Target: Ribosomal protein, from Ecdysozoa.

Target sequence: MKVCVLGDQQHCDEANTCGIPCMNADDLKKLNKNKKLIKKLAKGYDAFLASEALIKQIPRILGPGLNKAGKFPSVVSHSESLAAKVEEIRSTIKFQMKKVSAYRIIRH

Starting binder, a nanobody numbered sequentially along the chain shown: DVQLQESGGGLVQAGGSLRLSCAASGSTLSDLWTGWWRQAPGKEREFVARINFVGSTWLADSVKGRFTISIDSAENTLALQMNRLKPEDTAVYYCFAYADRRYWGQGTQVTVSS

Co-folded model of the target and the binder:
């Protein structure tokens, strides 16, 4: 599962140090003028995280591109570790699918 | 399927330069999030530099001002120009590309003697 961080400076610094794909506000502004690049971004990742500071800017910079792809960003705060949040998202999807199957078996 | 092959490593004196190259097949590097990691003996693998598909670069503080990352789109290669090398730059350097998943090269040894 590929996750990209749409981050403020602090989140992007953390992401770069951890080797997590990221784009800052300047990178996102480069996409704002190019529908092909926005489509490429949406196609290139399975999920997105966004800094609280950027979440309001994302619809203005990217328009409907991520929403049309069904890849609405999850918000991440500075009180959370990016690496832990990325792994939480990966594990939550796998756990939810396994939990649903195991839950049915156990209950019945 | 993406395949990555590093080259350009070797032995160099402190203060010297090396240029690492990473040839890619199975994907266009300029469309991807790509870069370099390194691992020194007895240490954790550390992120060195990356370039994203909009051409934005990032370099770790320890190499900023000395290393430059670039893509040659015509040859589909990723390069790391390493200047003013220090003994602490000694490591195995790994090319990576993030396509459908993260792909790694096999690594190239860089040794900087004092």
């Amino acid at each position: 599962m590929k996750v990209c961080v749409l981050g403020d400076q602090q989140h992007c610094d953390e992401a770069n140090t951890c080797g997590i794909p990221c784009m800052n506000a300047d990178d996102l502004k480069k996409l704002n003028k190019n529908k092909k690049l926005i489509k490429k971004l949406a196609k290139g990742y399975d999920a997105f995280l966004a800094s609280e500071a950027l979440i309001k800017q994302i619809p203005r910079i990217l328009g409907p591109g991520l929403n049309k792809a069904g890849k609405f960003p999850s918000v991440v705060s500075h009180s959370e570790s990016l690496a832990a949040k990325v792994e939480e998202i990966r594990s939550t999807i796998k756990f939810q699918m396994k939990k649903v199957s195991a839950y049915r078996i156990i209950r019945h | 399927d993406v395949q990555l092959q590093e080259s350009g490593g070797g032995l160099v004196q402190a203060g010297g330069s090396l240029r690492l190259s990473c040839a890619a097949s199975g994907s266009t590097l300029s469309d991807l999030w790509t870069g370099w990691w390194r691992q020194a003996p007895g240490k954790e693998r550390e992120f060195v530099a990356r370039i994203n598909f909009v051409g934005s670069t990032w370099l770790a503080d320890s190499v900023k001002g000395r290393f430059t990352i670039s893509i040659d789109s015509a040859e589909n290669t990723l390069a790391l120009q390493m200047n003013r090398l220090k003994p602490e730059d000694t490591a195995v350097y790994y090319c990576f590309a993030y396509a459908d998943r993260r792909y790694w090269g096999q690594g190239t040894q860089v040794t900087v003697s004092s």

Every structure and every binding outcome described here was computed from models; none was measured.

### Variant 1: W33L, V54D, Y98E

Three substitutions were made together in the starting sequence. Trp33, in CDR1, packed on the target's Gly19, Ile20 and Pro21. Val54, in CDR2, packed on Met23, Asp27, Lys30 and Leu31. Tyr98, in CDR3, packed on Lys2, Pro21 and Tyr45.

The interaction made by the W33L, V54D, Y98E variant was predicted to lose a great deal of strength against the parent sequence, which was retained. The model could not place the altered binder reliably, so no new contacts can be described. Two acidic groups had replaced side chains that packed against the target, and their charge probably suited those sites poorly. The share of each substitution cannot be separated.

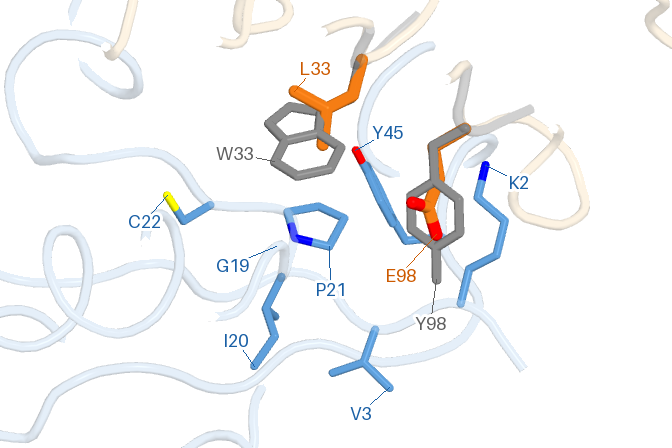
Close-up of W33L and Y98E laid onto the earlier pose, with old side chains in gray, new ones in orange and target residues, including Ile20, Pro21 and Tyr45, in blue. Throughout, dashed lines are the polar contacts of just the one model drawn; some don't hold up in repeat predictions, and the text doesn't count them.

### Variant 2: V54I

Val54 was replaced alone. In the parent sequence it lay against the target's Met23, Asp27, Lys30 and Leu31, a largely helical patch with both nonpolar and charged members.

Under V54I, the predicted affinity of this binder moved upward, and Ile54 was carried forward. The new side chain kept its packing on Met23, Asp27 and Lys30, although the contact with Leu31 was no longer seen. Nearby, the binder's Phe47 now packed on Thr17 and Arg50 on Asn16. Isoleucine is slightly larger than valine and equally nonpolar, so a fuller hydrophobic fit is a reasonable inference.

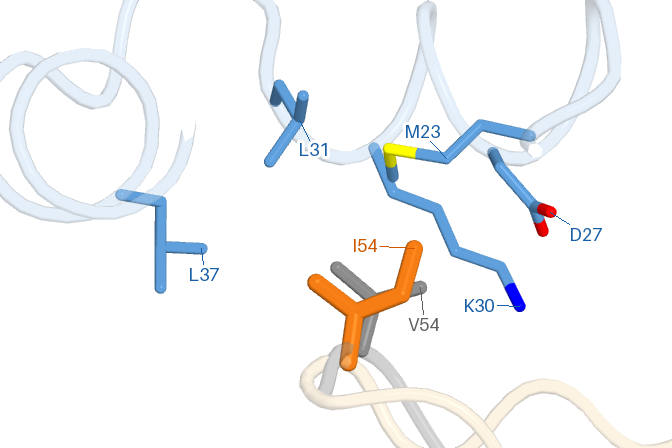
Close-up of V54I beside target residues Met23, Asp27, Lys30, Leu31 and Leu37.

### Variant 3: W33Y

Trp33 was replaced alone, in the parent sequence that now carried Ile54. The tryptophan packed on the target loop at Gly19, Ile20 and Pro21.

With W33Y introduced, the predicted verdict for binding was essentially no change, and Trp33 stayed in the parent sequence. Tyr33 still packed on Pro21 and formed a hydrogen bond with Asn16, but packing on Gly19 and Ile20 was lost. The likely reading is an exchange: less aromatic surface, offset by a polar contact that tryptophan had not made.

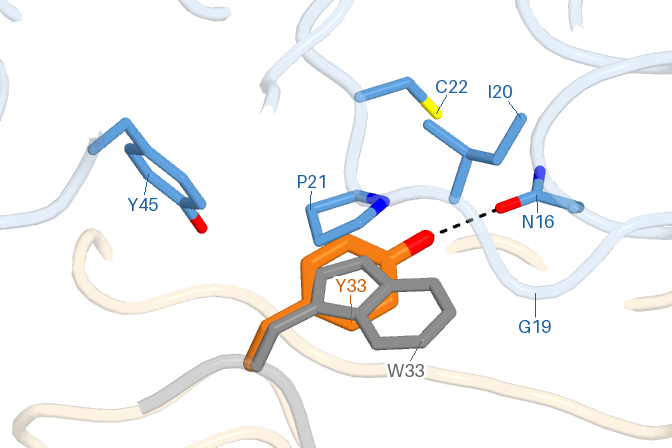
Close-up of W33Y near target residues Asn16, Gly19, Ile20 and Pro21.

### Variant 4: R50K

Arg50, in CDR2, both hydrogen-bonded to and packed on the target's Asn16. Lysine preserved its positive charge in a different shape.

The interaction made by the R50K variant was predicted to lose much of its strength against the parent sequence, and Arg50 was kept. Lys50 retained the hydrogen bond to Asn16 and added one to the backbone of Ile20. Elsewhere, however, the binder's Asn52 lost its hydrogen bond to Asp27, and Phe53 lost its packing on Met23. Charge was unchanged and so cannot explain the result; the losses at neighboring residues may contribute, but the contacts do not fully account for so large a drop.

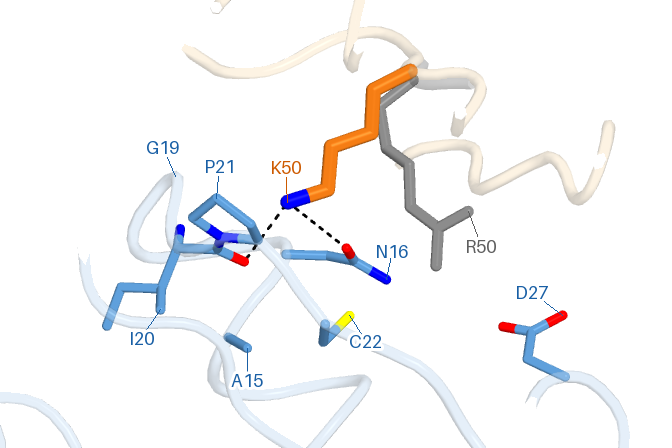
Close-up of R50K near target residues Asn16, Gly19, Ile20, Cys22 and Asp27.

### Variant 5: I54G, W58Y, R102P

Three positions changed together. Ile54 packed on Met23, Asp27 and Lys30; Trp58, also in CDR2, packed on Asp13 and Asn16. Arg102, in CDR3, hydrogen-bonded to the backbone of Gly19, though it also lay near the like-charged Arg90 of the target.

Under I54G, W58Y, R102P, the predicted affinity of this binder moved sharply downward, and the parent sequence stood. Gly54 and Pro102 made no steady contact with the target. Tyr58 still packed on Asn16 and gained a hydrogen bond to Asp13. The contacts lost at 54 and 102 are the likelier source of the harm, but the combination does not divide it between them.

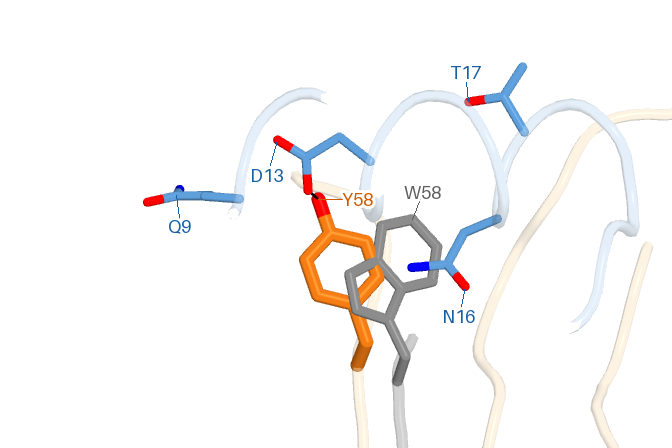
Close-up of W58Y beside target residues Gln9, Asp13, Asn16 and Thr17.

### Variant 6: F53Y

Phe53, in CDR2, packed on the target's Met23, Leu31, Lys40 and Leu41. Tyrosine kept the aromatic ring and added a hydroxyl group.

With F53Y introduced, the predicted verdict for binding was about the same, and Phe53 remained in the parent sequence. Tyr53 packed on Met23, Leu37, Lys40 and Leu41, and its side chain hydrogen-bonded to the backbone of Leu37. Keeping the ring probably preserved most of the packing, while the added polar contact brought no clear net gain.

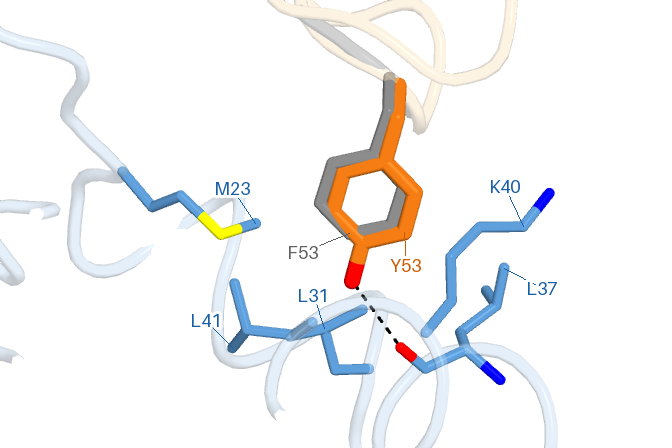
Close-up of F53Y near target residues Met23, Leu31, Leu37, Lys40 and Leu41.

### Variant 7: I54A, W58Y

Ile54 and Trp58 were altered together. The first packed on Met23, Asp27 and Lys30, the second on Asp13 and Asn16.

The interaction made by the I54A, W58Y variant was predicted to lose much of its strength against the parent sequence, which was retained. Ala54 only grazed its surroundings on the target. Tyr58 packed on both of the old partners and hydrogen-bonded to Asp13. Since the contacts at 58 were largely maintained, the small side chain at 54 is the more probable weakness, though W58Y was not tested apart from it.

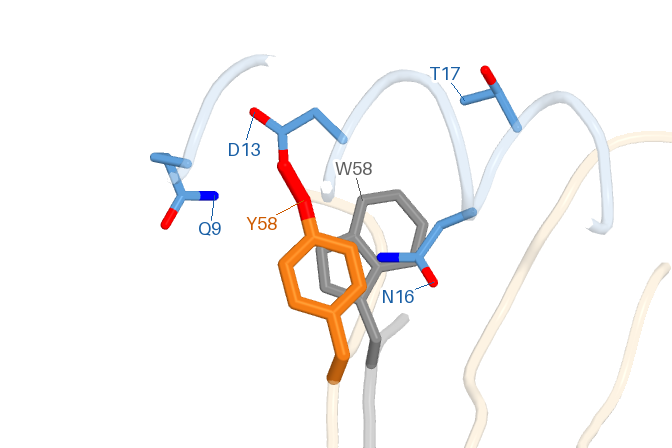
Close-up of W58Y beside target residues Gln9, Asp13, Asn16 and Thr17.

### Variant 8: Y98L

Tyr98, in CDR3, packed on Lys2 and Pro21 in the current parent sequence. Leucine replaced its aromatic ring with a smaller nonpolar group.

Under Y98L, the predicted affinity of this binder did not move appreciably, and Tyr98 was kept. Leu98 packed on the same two target residues. Nonpolar contact appears to have been sufficient here, without any need for an aromatic ring.

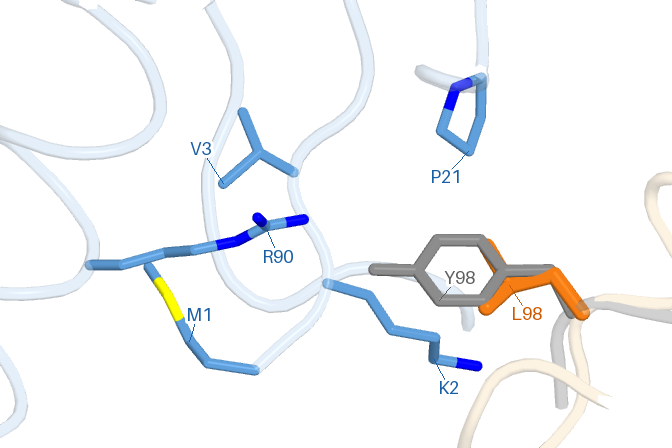
Close-up of Y98L near target residues Met1, Lys2, Val3, Pro21 and Arg90.

### Variant 9: I54H

Ile54 was replaced alone, so this variant tested a polar ring where an aliphatic chain had packed on Met23, Asp27 and Lys30.

With I54H introduced, the predicted verdict for binding was severe impairment, and Ile54 was retained. His54 still packed on Asp27 and Lys30 but not on Met23, and the neighboring Asn52 lost its hydrogen bond to Asp27. Histidine is not small, so size alone is a poor explanation; its polarity probably suited the contact with Met23 less well.

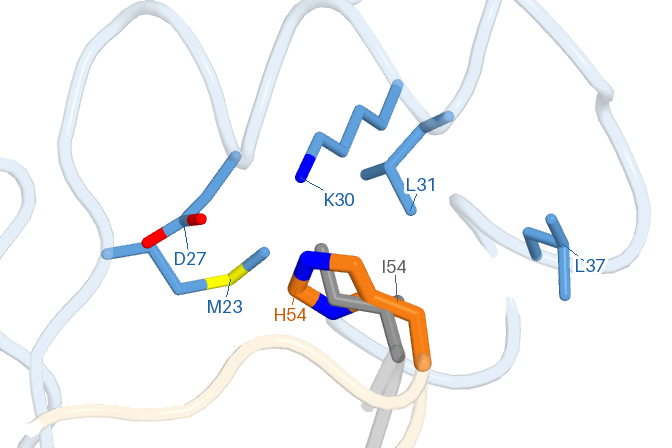
Close-up of I54H near target residues Met23, Asp27, Lys30, Leu31 and Leu37.

### Variant 10: W33Y, F53Y, Y98L

Three substitutions already examined singly were now combined. In the parent sequence, Trp33 packed on Gly19, Ile20 and Pro21; Phe53 on Met23, Leu31, Lys40 and Leu41; and Tyr98 on Lys2 and Pro21.

The interaction made by the W33Y, F53Y, Y98L variant was predicted to gain strength over the parent sequence, and all three were carried forward. Tyr33 packed on Pro21 and hydrogen-bonded to Asn16 and to the backbone of Cys22. Tyr53 packed on Met23, Lys40 and Leu41, with a hydrogen bond to the backbone of Leu37. Leu98 packed on Lys2. Arg50 exchanged its contacts with Asn16 for a hydrogen bond to the backbone of Cys22. The added polar contacts may have helped jointly, but no single substitution can claim the gain.

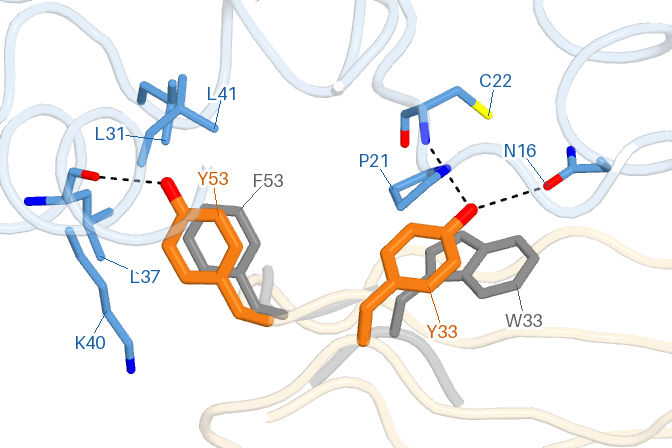
Close-up of W33Y and F53Y near target residues Asn16, Pro21, Cys22, Leu37 and Lys40.

### Variant 11: Y33N, S56T

Tyr33 now packed on Pro21 and hydrogen-bonded to Asn16 and the backbone of Cys22. Ser56, in CDR2, hydrogen-bonded to Asp27.

Under Y33N, S56T, the predicted affinity of this binder moved sharply downward, and the parent sequence was retained. Asn33 made only slight contact with Pro21 and Tyr45. Thr56 kept the hydrogen bond to Asp27 and also packed on it. Loss of the aromatic ring at 33 is therefore the likelier cause, although the pair was not separated.

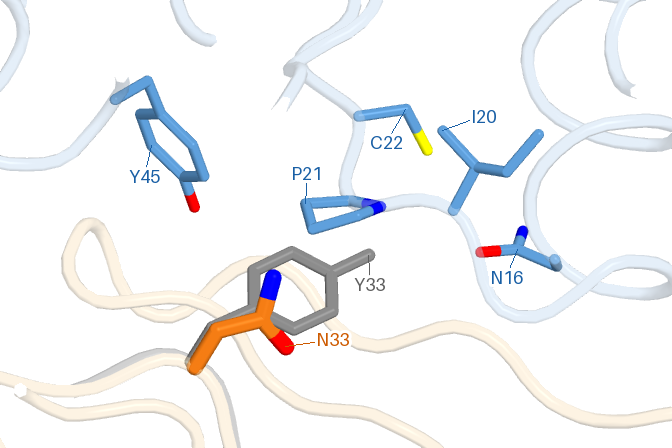
Close-up of Y33N near target residues Asn16, Ile20, Pro21, Cys22 and Tyr45.

### Variant 12: D31Y, S56K, R102A

Asp31, in CDR1, formed a salt bridge with the target's Lys40. Ser56 hydrogen-bonded to Asp27, and Arg102 to the backbone of Gly19.

With D31Y, S56K, R102A introduced, the predicted verdict for binding was severe impairment, and none was adopted. The model gave no dependable placement from which to read new contacts. Tyr31 could not supply the negative charge that had paired with Lys40, a plausible part of the loss; the three effects remain entangled.

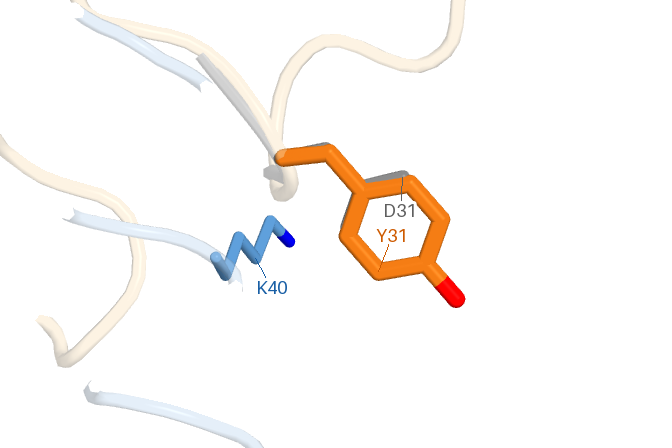
Close-up of D31Y laid onto the earlier pose, beside target residue Lys40.

### Variant 13: Y33P, N52M

Tyr33 provided packing on Pro21 and hydrogen bonds to Asn16 and the backbone of Cys22. Asn52, in CDR2, hydrogen-bonded to Asp27.

The interaction made by the Y33P, N52M variant was predicted to lose much of its strength against the parent sequence, which stood. Pro33 packed on Pro21 but made no hydrogen bond. Met52 packed on Met23 in place of the polar contact with Asp27. Lost hydrogen bonding at both positions is a likely contributor, with no way to apportion it.

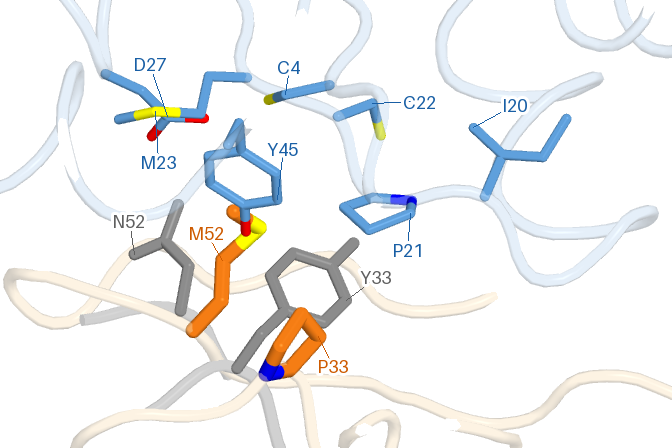
Close-up of Y33P and N52M near target residues Ile20, Pro21, Cys22, Met23 and Asp27.

### Variant 14: Y33E, I54D

Acidic residues replaced Tyr33, with its contacts to Asn16, Pro21 and Cys22, and Ile54, which packed on Met23, Asp27 and Lys30.

Under Y33E, I54D, the predicted affinity of this binder moved sharply downward, and the parent sequence was unchanged. No reliable new placement emerged. Asp54 would have brought negative charge near the target's Asp27, a probable source of repulsion, but the contribution of Glu33 cannot be removed from the result.

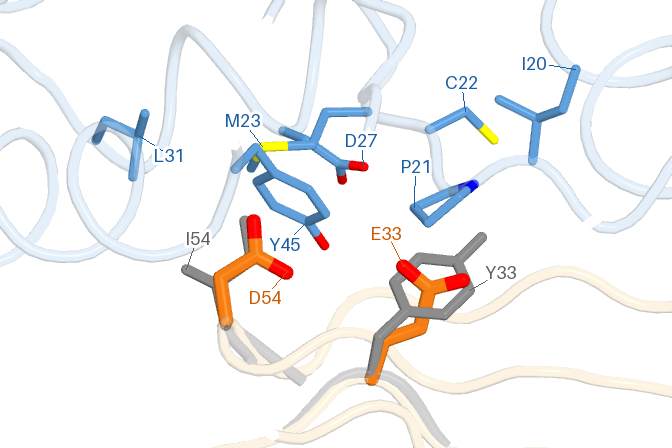
Close-up of Y33E and I54D laid onto the earlier pose, near target residues Pro21, Cys22, Met23, Asp27 and Leu31.

### Variant 15: R50S, F96N

Arg50 hydrogen-bonded to the backbone of Cys22. Phe96, in CDR3, had no steady contact with the target.

With R50S, F96N introduced, the predicted verdict for binding was improvement, and both substitutions were carried forward. Ser50 hydrogen-bonded to Asn16, while Asn96 remained without steady contact. Around them, Tyr33 gained packing on Ile20, Phe47 on Thr17, and Asn52 a hydrogen bond to the backbone of Cys22. The smaller serine may have allowed its neighbors to settle closer, but the two substitutions were not tested separately.

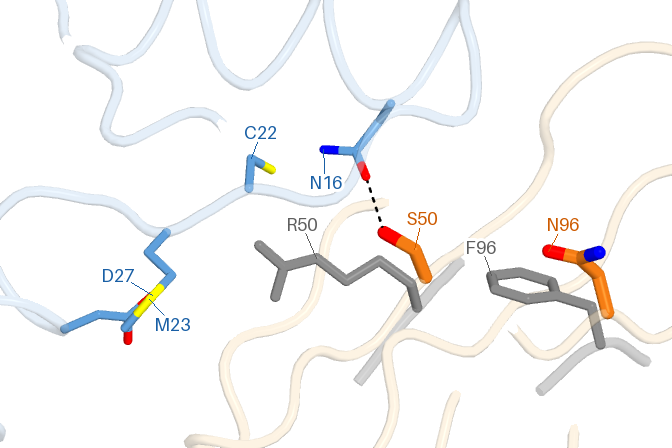
Close-up of R50S and F96N near target residues Asn16, Cys22, Met23 and Asp27.

### Variant 16: Y33S, S50Q, S56R

In the parent sequence Tyr33 packed on Ile20 and Pro21 and hydrogen-bonded to Asn16. Ser50 also hydrogen-bonded to Asn16, and Ser56 to Asp27.

The interaction made by the Y33S, S50Q, S56R variant was predicted to lose much of its strength against the parent sequence, which was retained. Ser33 packed only on Pro21, and Gln50 made only glancing contact. Arg56 formed a salt bridge with Asp27 and a hydrogen bond with Asn24. Those new polar contacts evidently did not compensate for the rest; the lost ring at 33 is one likely reason, not an isolated one.

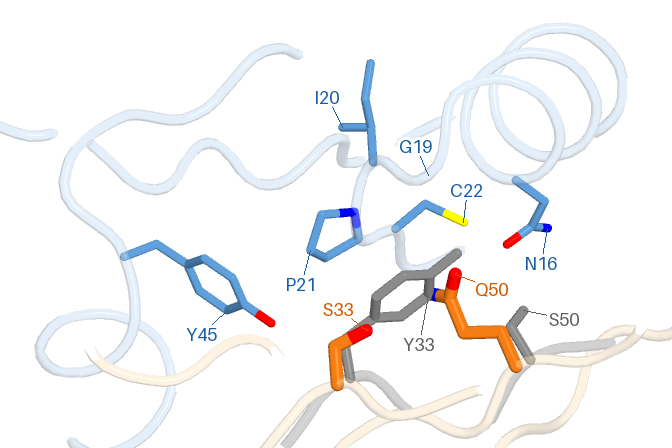
Close-up of Y33S and S50Q near target residues Asn16, Gly19, Ile20, Pro21 and Cys22.

### What this target wants from a binder

The best design overall was the variant that introduced R50S and F96N, on a parent sequence already carrying V54I, W33Y, F53Y and Y98L. It was predicted to bind far better than the starting sequence.

Final sequence: DVQLQESGGGLVQAGGSLRLSCAASGSTLSDLYTGWWRQAPGKEREFVASINYIGSTWLADSVKGRFTISIDSAENTLALQMNRLKPEDTAVYYCNALADRRYWGQGTQVTVSS

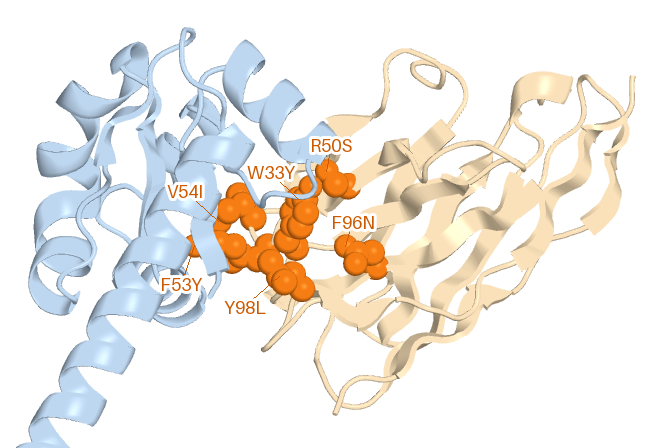
The whole final complex, with the target in pale blue, the binder in pale orange and the side chains that differ from the start as orange spheres.

The predictions most clearly favored a branched, nonpolar side chain at position 54, against the target's Met23, Asp27 and Lys30. Isoleucine surpassed valine, and histidine alone was strongly unfavorable. Glycine, alanine and aspartate also appeared only in much weaker variants, though always with other changes.

At position 33 they favored a large aromatic residue facing Asn16 and the Ile20–Pro21 loop. Tryptophan and tyrosine were about equal when exchanged alone; leucine, asparagine, proline, glutamate and serine all accompanied large losses, in combinations. Position 53 likewise suited an aromatic ring, with phenylalanine and tyrosine nearly equivalent alone. Position 98 accepted tyrosine or leucine against Lys2 and Pro21, while glutamate there was part of a failed combination.

Position 50, near Asn16, was less predictable. Lysine was strongly unfavorable in place of arginine, and serine belonged to an improved pair, so a small polar residue is a reasonable but unproven preference.

The remaining polar contacts are best kept: Asp31 with Lys40, Asn52 and Ser56 with Asp27, and Arg102 with the backbone of Gly19. Their replacements were never tested alone, so this is caution rather than proof. The same uncertainty applies to Trp58, whose change to tyrosine was always accompanied by a loss at 54. Above all, the predictions advise against placing acidic groups where the binder packs on this surface, and against trimming the side chains at 33 and 54.